Swapping side chains on an antibody against a fungal ribonucleoprotein-associated protein

The starting design is an antibody Fv whose light chain lies across a helical patch of the target, while its heavy chain reaches a neighbouring loop. The target is the 13 kDa ribonucleoprotein-associated protein of the Colletotrichum destructivum species complex. All structures and binding effects here are computed predictions, not laboratory measurements.

Target sequence: MSDTLVAQIPQSFHHESQEVPGQSYPEPKPAALSDDLGNELYELLLLAFDQDQAVEGTTKVYEAVSNGEAELVVCAADVVRDFALDHVPALCESHGVLHVFVPSRYVLGQRCGFDYSISAATITSHEDSDLAAAINELKEKLQENQSRM

Starting design: VH: EVQLQESGPSLVKPSQTLSLTCSVTGDSVTNFMLSWIRKFPGNKLEYMGYINGDGYTEYHPSLKSRISITRDTSKNQYYLQLNSVTTEDTATYYCASGRRDVWGAGTTVTVSS VL: DIVLTQSPATLSVTPGDSVSLSCRASQSVSLNLHWYQQKSHESPRLLIKYVSRSVSGIPSRFSGSGSGTDFTLSINSVETEDFGMYFCQQSFDLIPTFGGGTKLEIK

Numbering runs sequentially along each chain. Antibody residues are marked heavy or light, and unmarked residues are the target's.

In CDR-L1, light S30 hydrogen-bonds to E43, and light L31 rests against E43 and L47. In CDR-L2, light Y50 covers L46 and G113, and light R53 forms a salt bridge with D50. In CDR-L3, light F92 lies against N39 and R111, light L94 meets Y106 and V107, and backbone hydrogen bonds reach Q110 and R111. Heavy M33 touches D115, and heavy Y56 touches Y106.

Step 1. Q: What does heavy Y50W + light R53H do? A: It ranks far worse than the starting design, with no reliable placement on the target. Heavy Y50, in CDR-H2, only grazes Q110, and tryptophan may crowd that spot. Histidine is shorter than arginine and mostly uncharged, a poorer partner for D50. Neither swap is isolated.

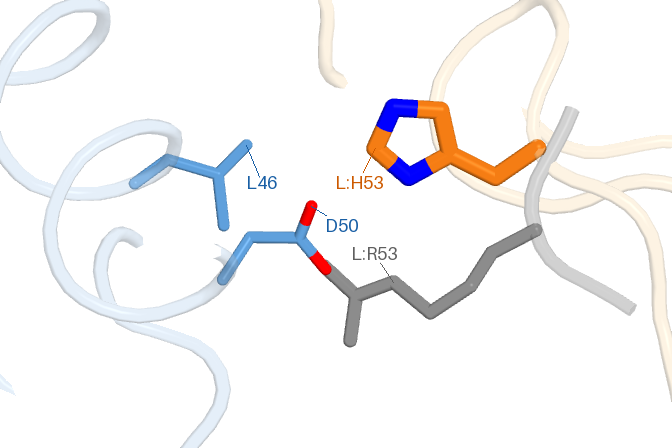
Light R53H near L46 and D50, with the old side chain gray, the new one orange and target residues blue. Each close-up shows one of several predicted models, with close polar atoms joined by dashes; the text counts only contacts that most of the models share.

Step 2. Q: How does heavy N52V+D54L with light S30K+L31M fare? A: It scores far below the start, and its position is uncertain. The CDR-H2 swaps put hydrophobic groups beside Y106 and polar S117, while CDR-L1 gives up the serine that bonds to E43. Either could contribute.

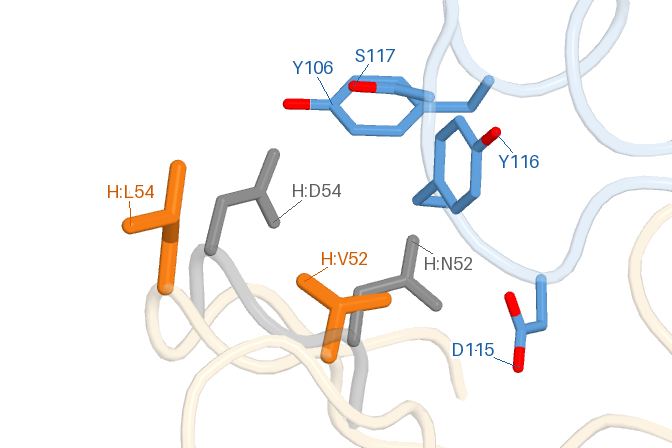
Heavy N52V+D54L near Y106, D115 and S117, with the variant laid onto the earlier pose.

Step 3. Q: What about heavy N52D with light S91T+F92Y+D93T? A: The set is predicted to be strongly deleterious, leaving no dependable complex. Heavy N52 is peripheral, but the light swaps rewrite the stretch bonded to Q110 and R111. Two branched threonines might distort that backbone.

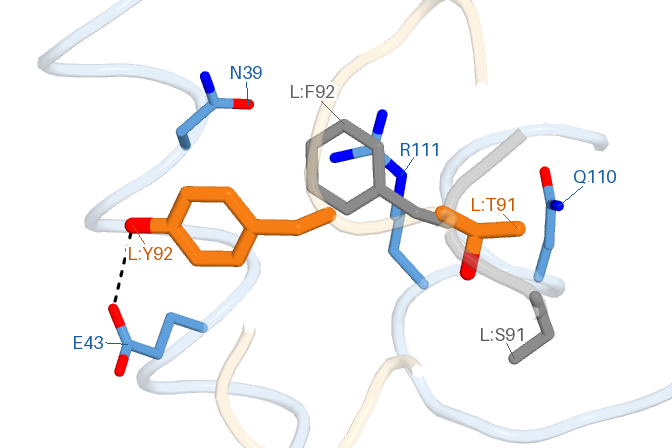
Light S91T+F92Y beside N39, Q110 and R111.

Step 4. Q: And light L94Q alone? A: By the model, it is far less likely to bind, and it finds no convincing pose. Leucine covers the ring of Y106 and the methyl groups of V107, a surface that probably suits a polar amide less well.

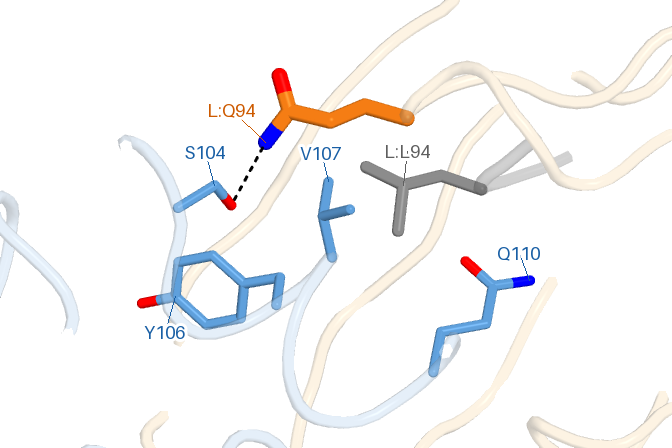
Light L94Q beside Y106, V107 and Q110.

Step 5. Q: Where does light S30D+R53W+F92Y+L94F land? A: It ranks far worse and cannot be placed reliably. Aspartate could repel E43, tryptophan cannot form the D50 salt bridge, and phenylalanine may be bulky against V107. Their separate effects are unknown.

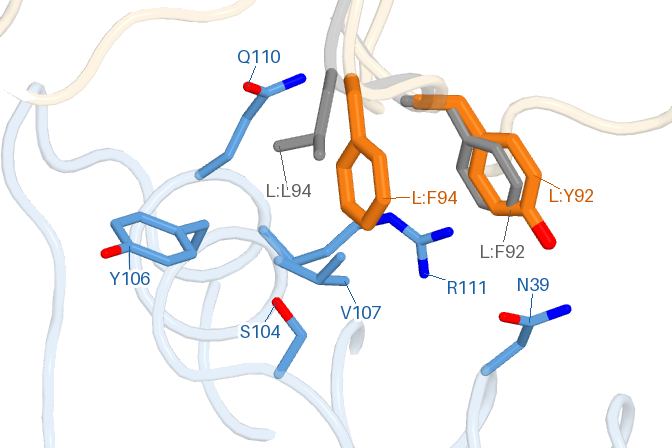
Light F92Y+L94F near N39, Y106, V107 and R111, with the variant laid onto the earlier pose.

Step 6. Q: What comes of light L31I+F92Y? A: The pair ranks better and becomes the current lead. Tyrosine keeps phenylalanine's contacts and adds a hydrogen bond to N39, plausibly through its hydroxyl. Isoleucine stays against E43 but leaves L47. Elsewhere, backbone bonds to Q110 drop away, while heavy G53 and heavy D54 gain bonds to the backbone of D115 and S117. The credit belongs to the pair.

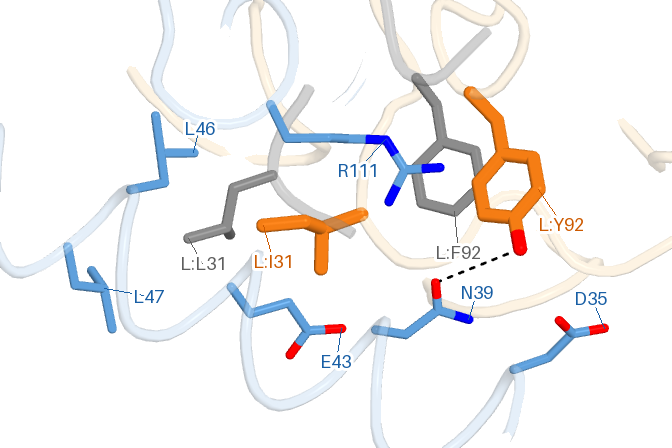
Light L31I+F92Y among N39, E43, L47 and R111.

Step 7. Q: How does heavy Y56W + light L94V compare? A: It scores far below the current lead, with no trustworthy pose. Both original residues touch Y106. Tryptophan may overfill its space in CDR-H2, or the shorter valine may fail to span Y106, V107 and Q110.

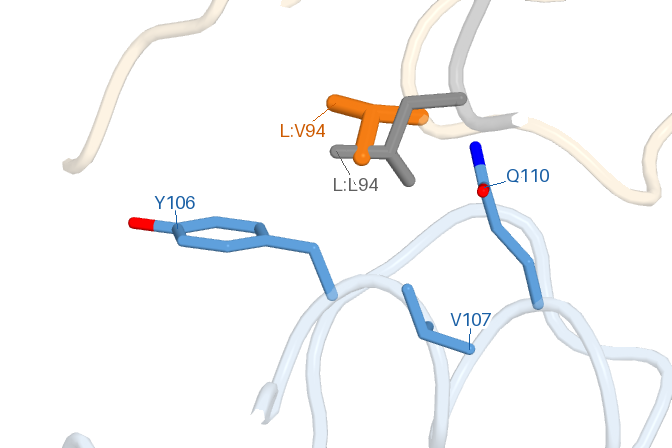
Light L94V beside Y106, V107 and Q110.

Step 8. Q: What happens with heavy Y56F + light Y50V? A: The model finds it much less likely to bind. The new residues still touch Y106 and L46 respectively, but the antibody shifts. Heavy R99 picks up F114, while heavy D54 loses its bond to S117. The lost hydroxyls or the lost ring beside L46 may matter, though the contacts do not settle it.

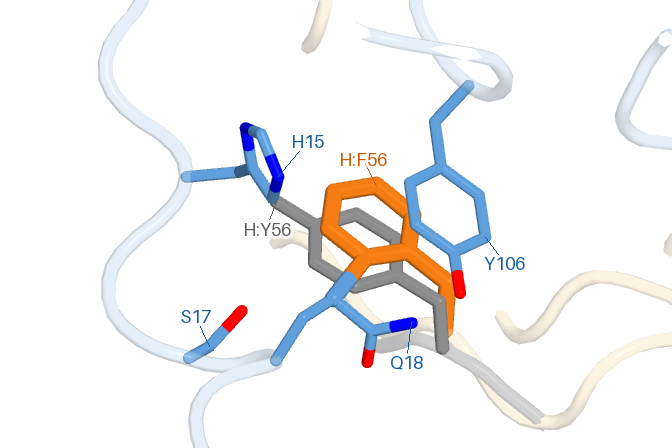
Heavy Y56F with Y106 and Q18, the old binder laid onto the new pose.

Step 9. Q: What is the effect of light N32Y? A: It is predicted to be beneficial and becomes the current lead. The CDR-L1 asparagine hardly reaches R111, whereas tyrosine lies against it and hydrogen-bonds to its backbone. The longer, hydroxyl-tipped side chain seems to fill unused space. Heavy M33 and heavy R99 also gain contacts with D115.

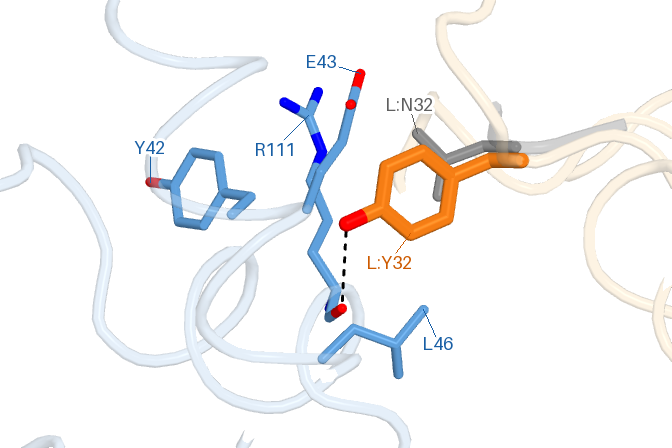
Light N32Y among Y42, E43, L46 and R111.

Step 10. Q: How does light S91N+Y92E do? A: It ranks far worse than the current lead and has no clear placement. Glutamate could in principle pair with R111, but it removes the ring lying against R111 and N39. Asparagine also adds bulk near Q110, so the cause is unresolved.

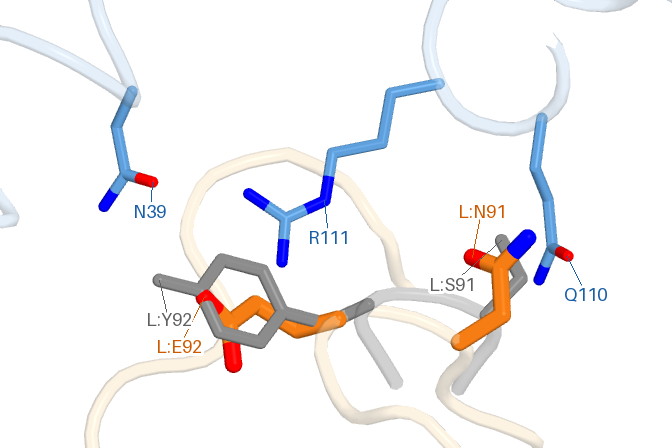
Light S91N+Y92E near N39, Q110 and R111, with the variant laid onto the earlier pose.

Step 11. Q: What does light L94N change? A: It scores below the current lead. Leucine touches Y106, V107 and Q110, while asparagine holds no lasting contact. A new salt bridge from heavy R100 to D115 apparently cannot make up for the lost hydrophobic cover.

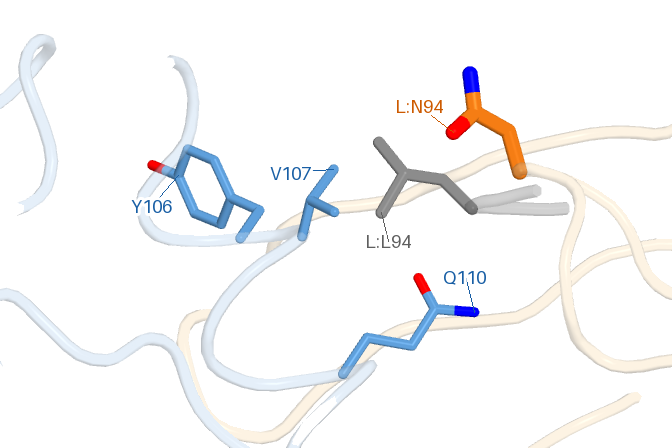
Light L94N beside Y106, V107 and Q110.

Step 12. Q: What follows from light R53Q? A: It is predicted to be about neutral, so the current lead stays. The D50 salt bridge disappears, while heavy N31 and heavy D54 gain contact with Y116. The bridge looks dispensable here, perhaps because those gains offset it.

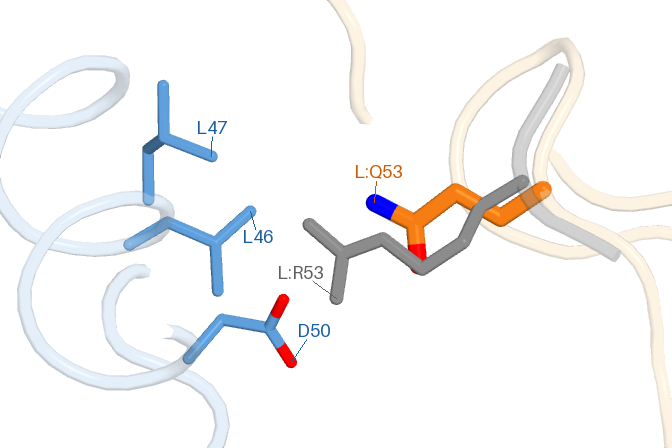
Light R53Q near L46, L47 and D50.

Step 13. Q: And light S30A+Y92H? A: This pair ranks far worse. Alanine lacks the hydroxyl to bond with E43 and also lets go of N39. Histidine keeps hold of R111, even adding a hydrogen bond, but it too loses N39. Holding R111 alone appears insufficient.

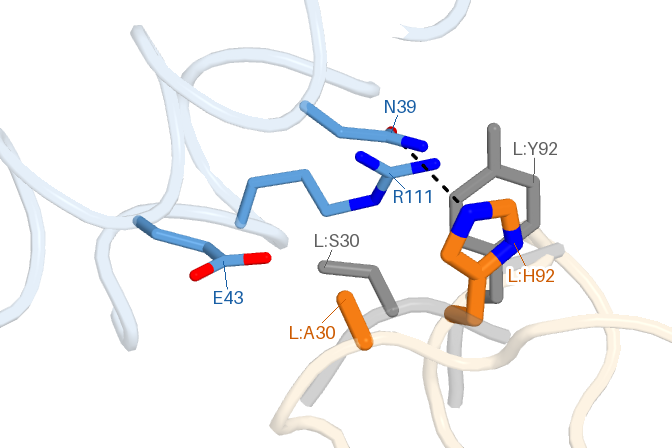
Light S30A+Y92H beside N39, E43 and R111.

Step 14. Q: How does light Y92L+L94Q turn out? A: It is less likely to bind, by the model. Leucine retains R111 but not N39. Glutamine touches V107 and Q110, with a backbone bond to the latter, but leaves Y106. Both losses echo earlier steps, and either could explain the drop.

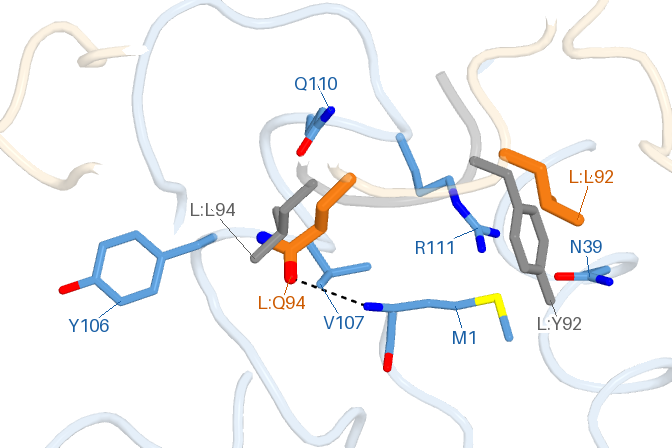
Light Y92L+L94Q among N39, Y106, V107, Q110 and R111.

Step 15. Q: What about heavy F32Y + light Y32Q? A: It scores far below the current lead, without a credible pose. Glutamine removes the ring that step 9 sets against R111, a plausible cause. The hydroxyl added in CDR-H1, beside D115, could also contribute.

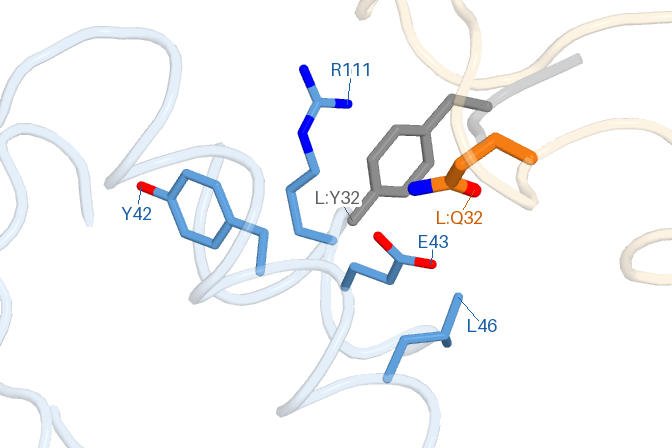
Light Y32Q among Y42, E43, L46 and R111.

Step 16. Q: Where does heavy N31R+F32L+M33K+N52D rank? A: It ranks better and becomes the current lead. Lysine keeps methionine's side-chain contact with D115 and trades a backbone bond there for a hydrogen bond to Q110. Its positive charge may also suit the acidic D115. The other three new residues only brush the target, and heavy D54 loses its bond to S117. No single swap can claim the gain.

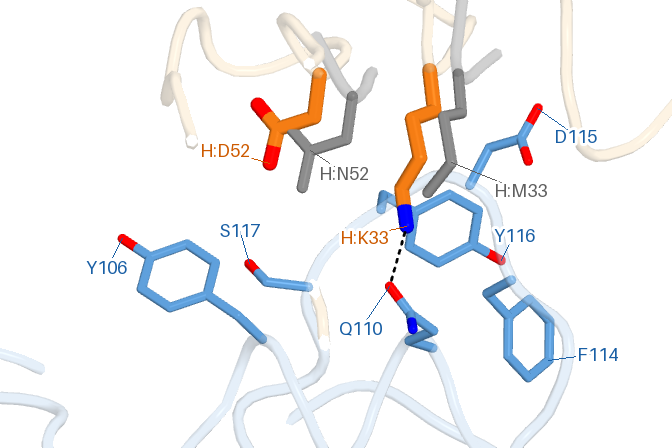
Heavy M33K+N52D near Y106, Q110, D115 and S117.

The best design combines light L31I+N32Y+F92Y with heavy N31R+F32L+M33K+N52D. It ranks far better than the start, and its interface is predicted with confidence.

Final design: VH: EVQLQESGPSLVKPSQTLSLTCSVTGDSVTRLKLSWIRKFPGNKLEYMGYIDGDGYTEYHPSLKSRISITRDTSKNQYYLQLNSVTTEDTATYYCASGRRDVWGAGTTVTVSS VL: DIVLTQSPATLSVTPGDSVSLSCRASQSVSIYLHWYQQKSHESPRLLIKYVSRSVSGIPSRFSGSGSGTDFTLSINSVETEDFGMYFCQQSYDLIPTFGGGTKLEIK

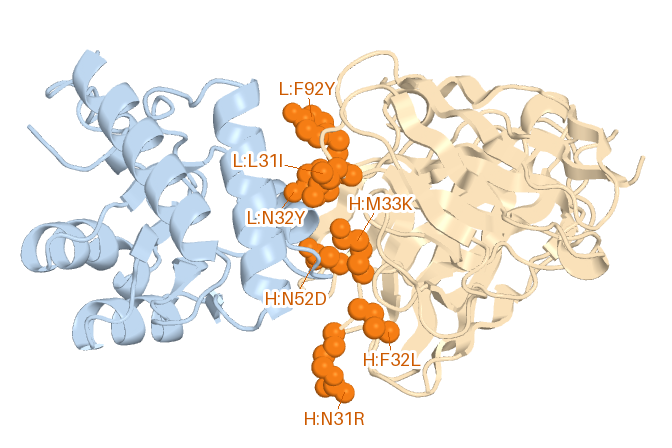
The final complex, with the target pale blue, the binder pale orange and side chains that differ from the start as orange spheres.

So what does this target want? The predictions favor tyrosines at light 32 and light 92, both against R111, with the latter also bonding to N39. They favor leucine at light 94, covering Y106 and V107. These positions have the clearest support, and light 32 and light 94 are backed by single swaps.

On evidence from combined swaps, the predictions also favor a small hydrogen-bond donor at light 30 for E43, with isoleucine beside it. Tyrosines at light 50 and heavy 56 cover L46 and Y106, and lysine at heavy 33 reaches both Q110 and D115. Light S91 and light D93, bonded to Q110 through the backbone, are best left alone, whereas light 53 tolerates glutamine.

Going by the model, avoid polar amides at light 94, removing the ring at light 32, and swaps that give up N39 or the hydrogen bond to E43.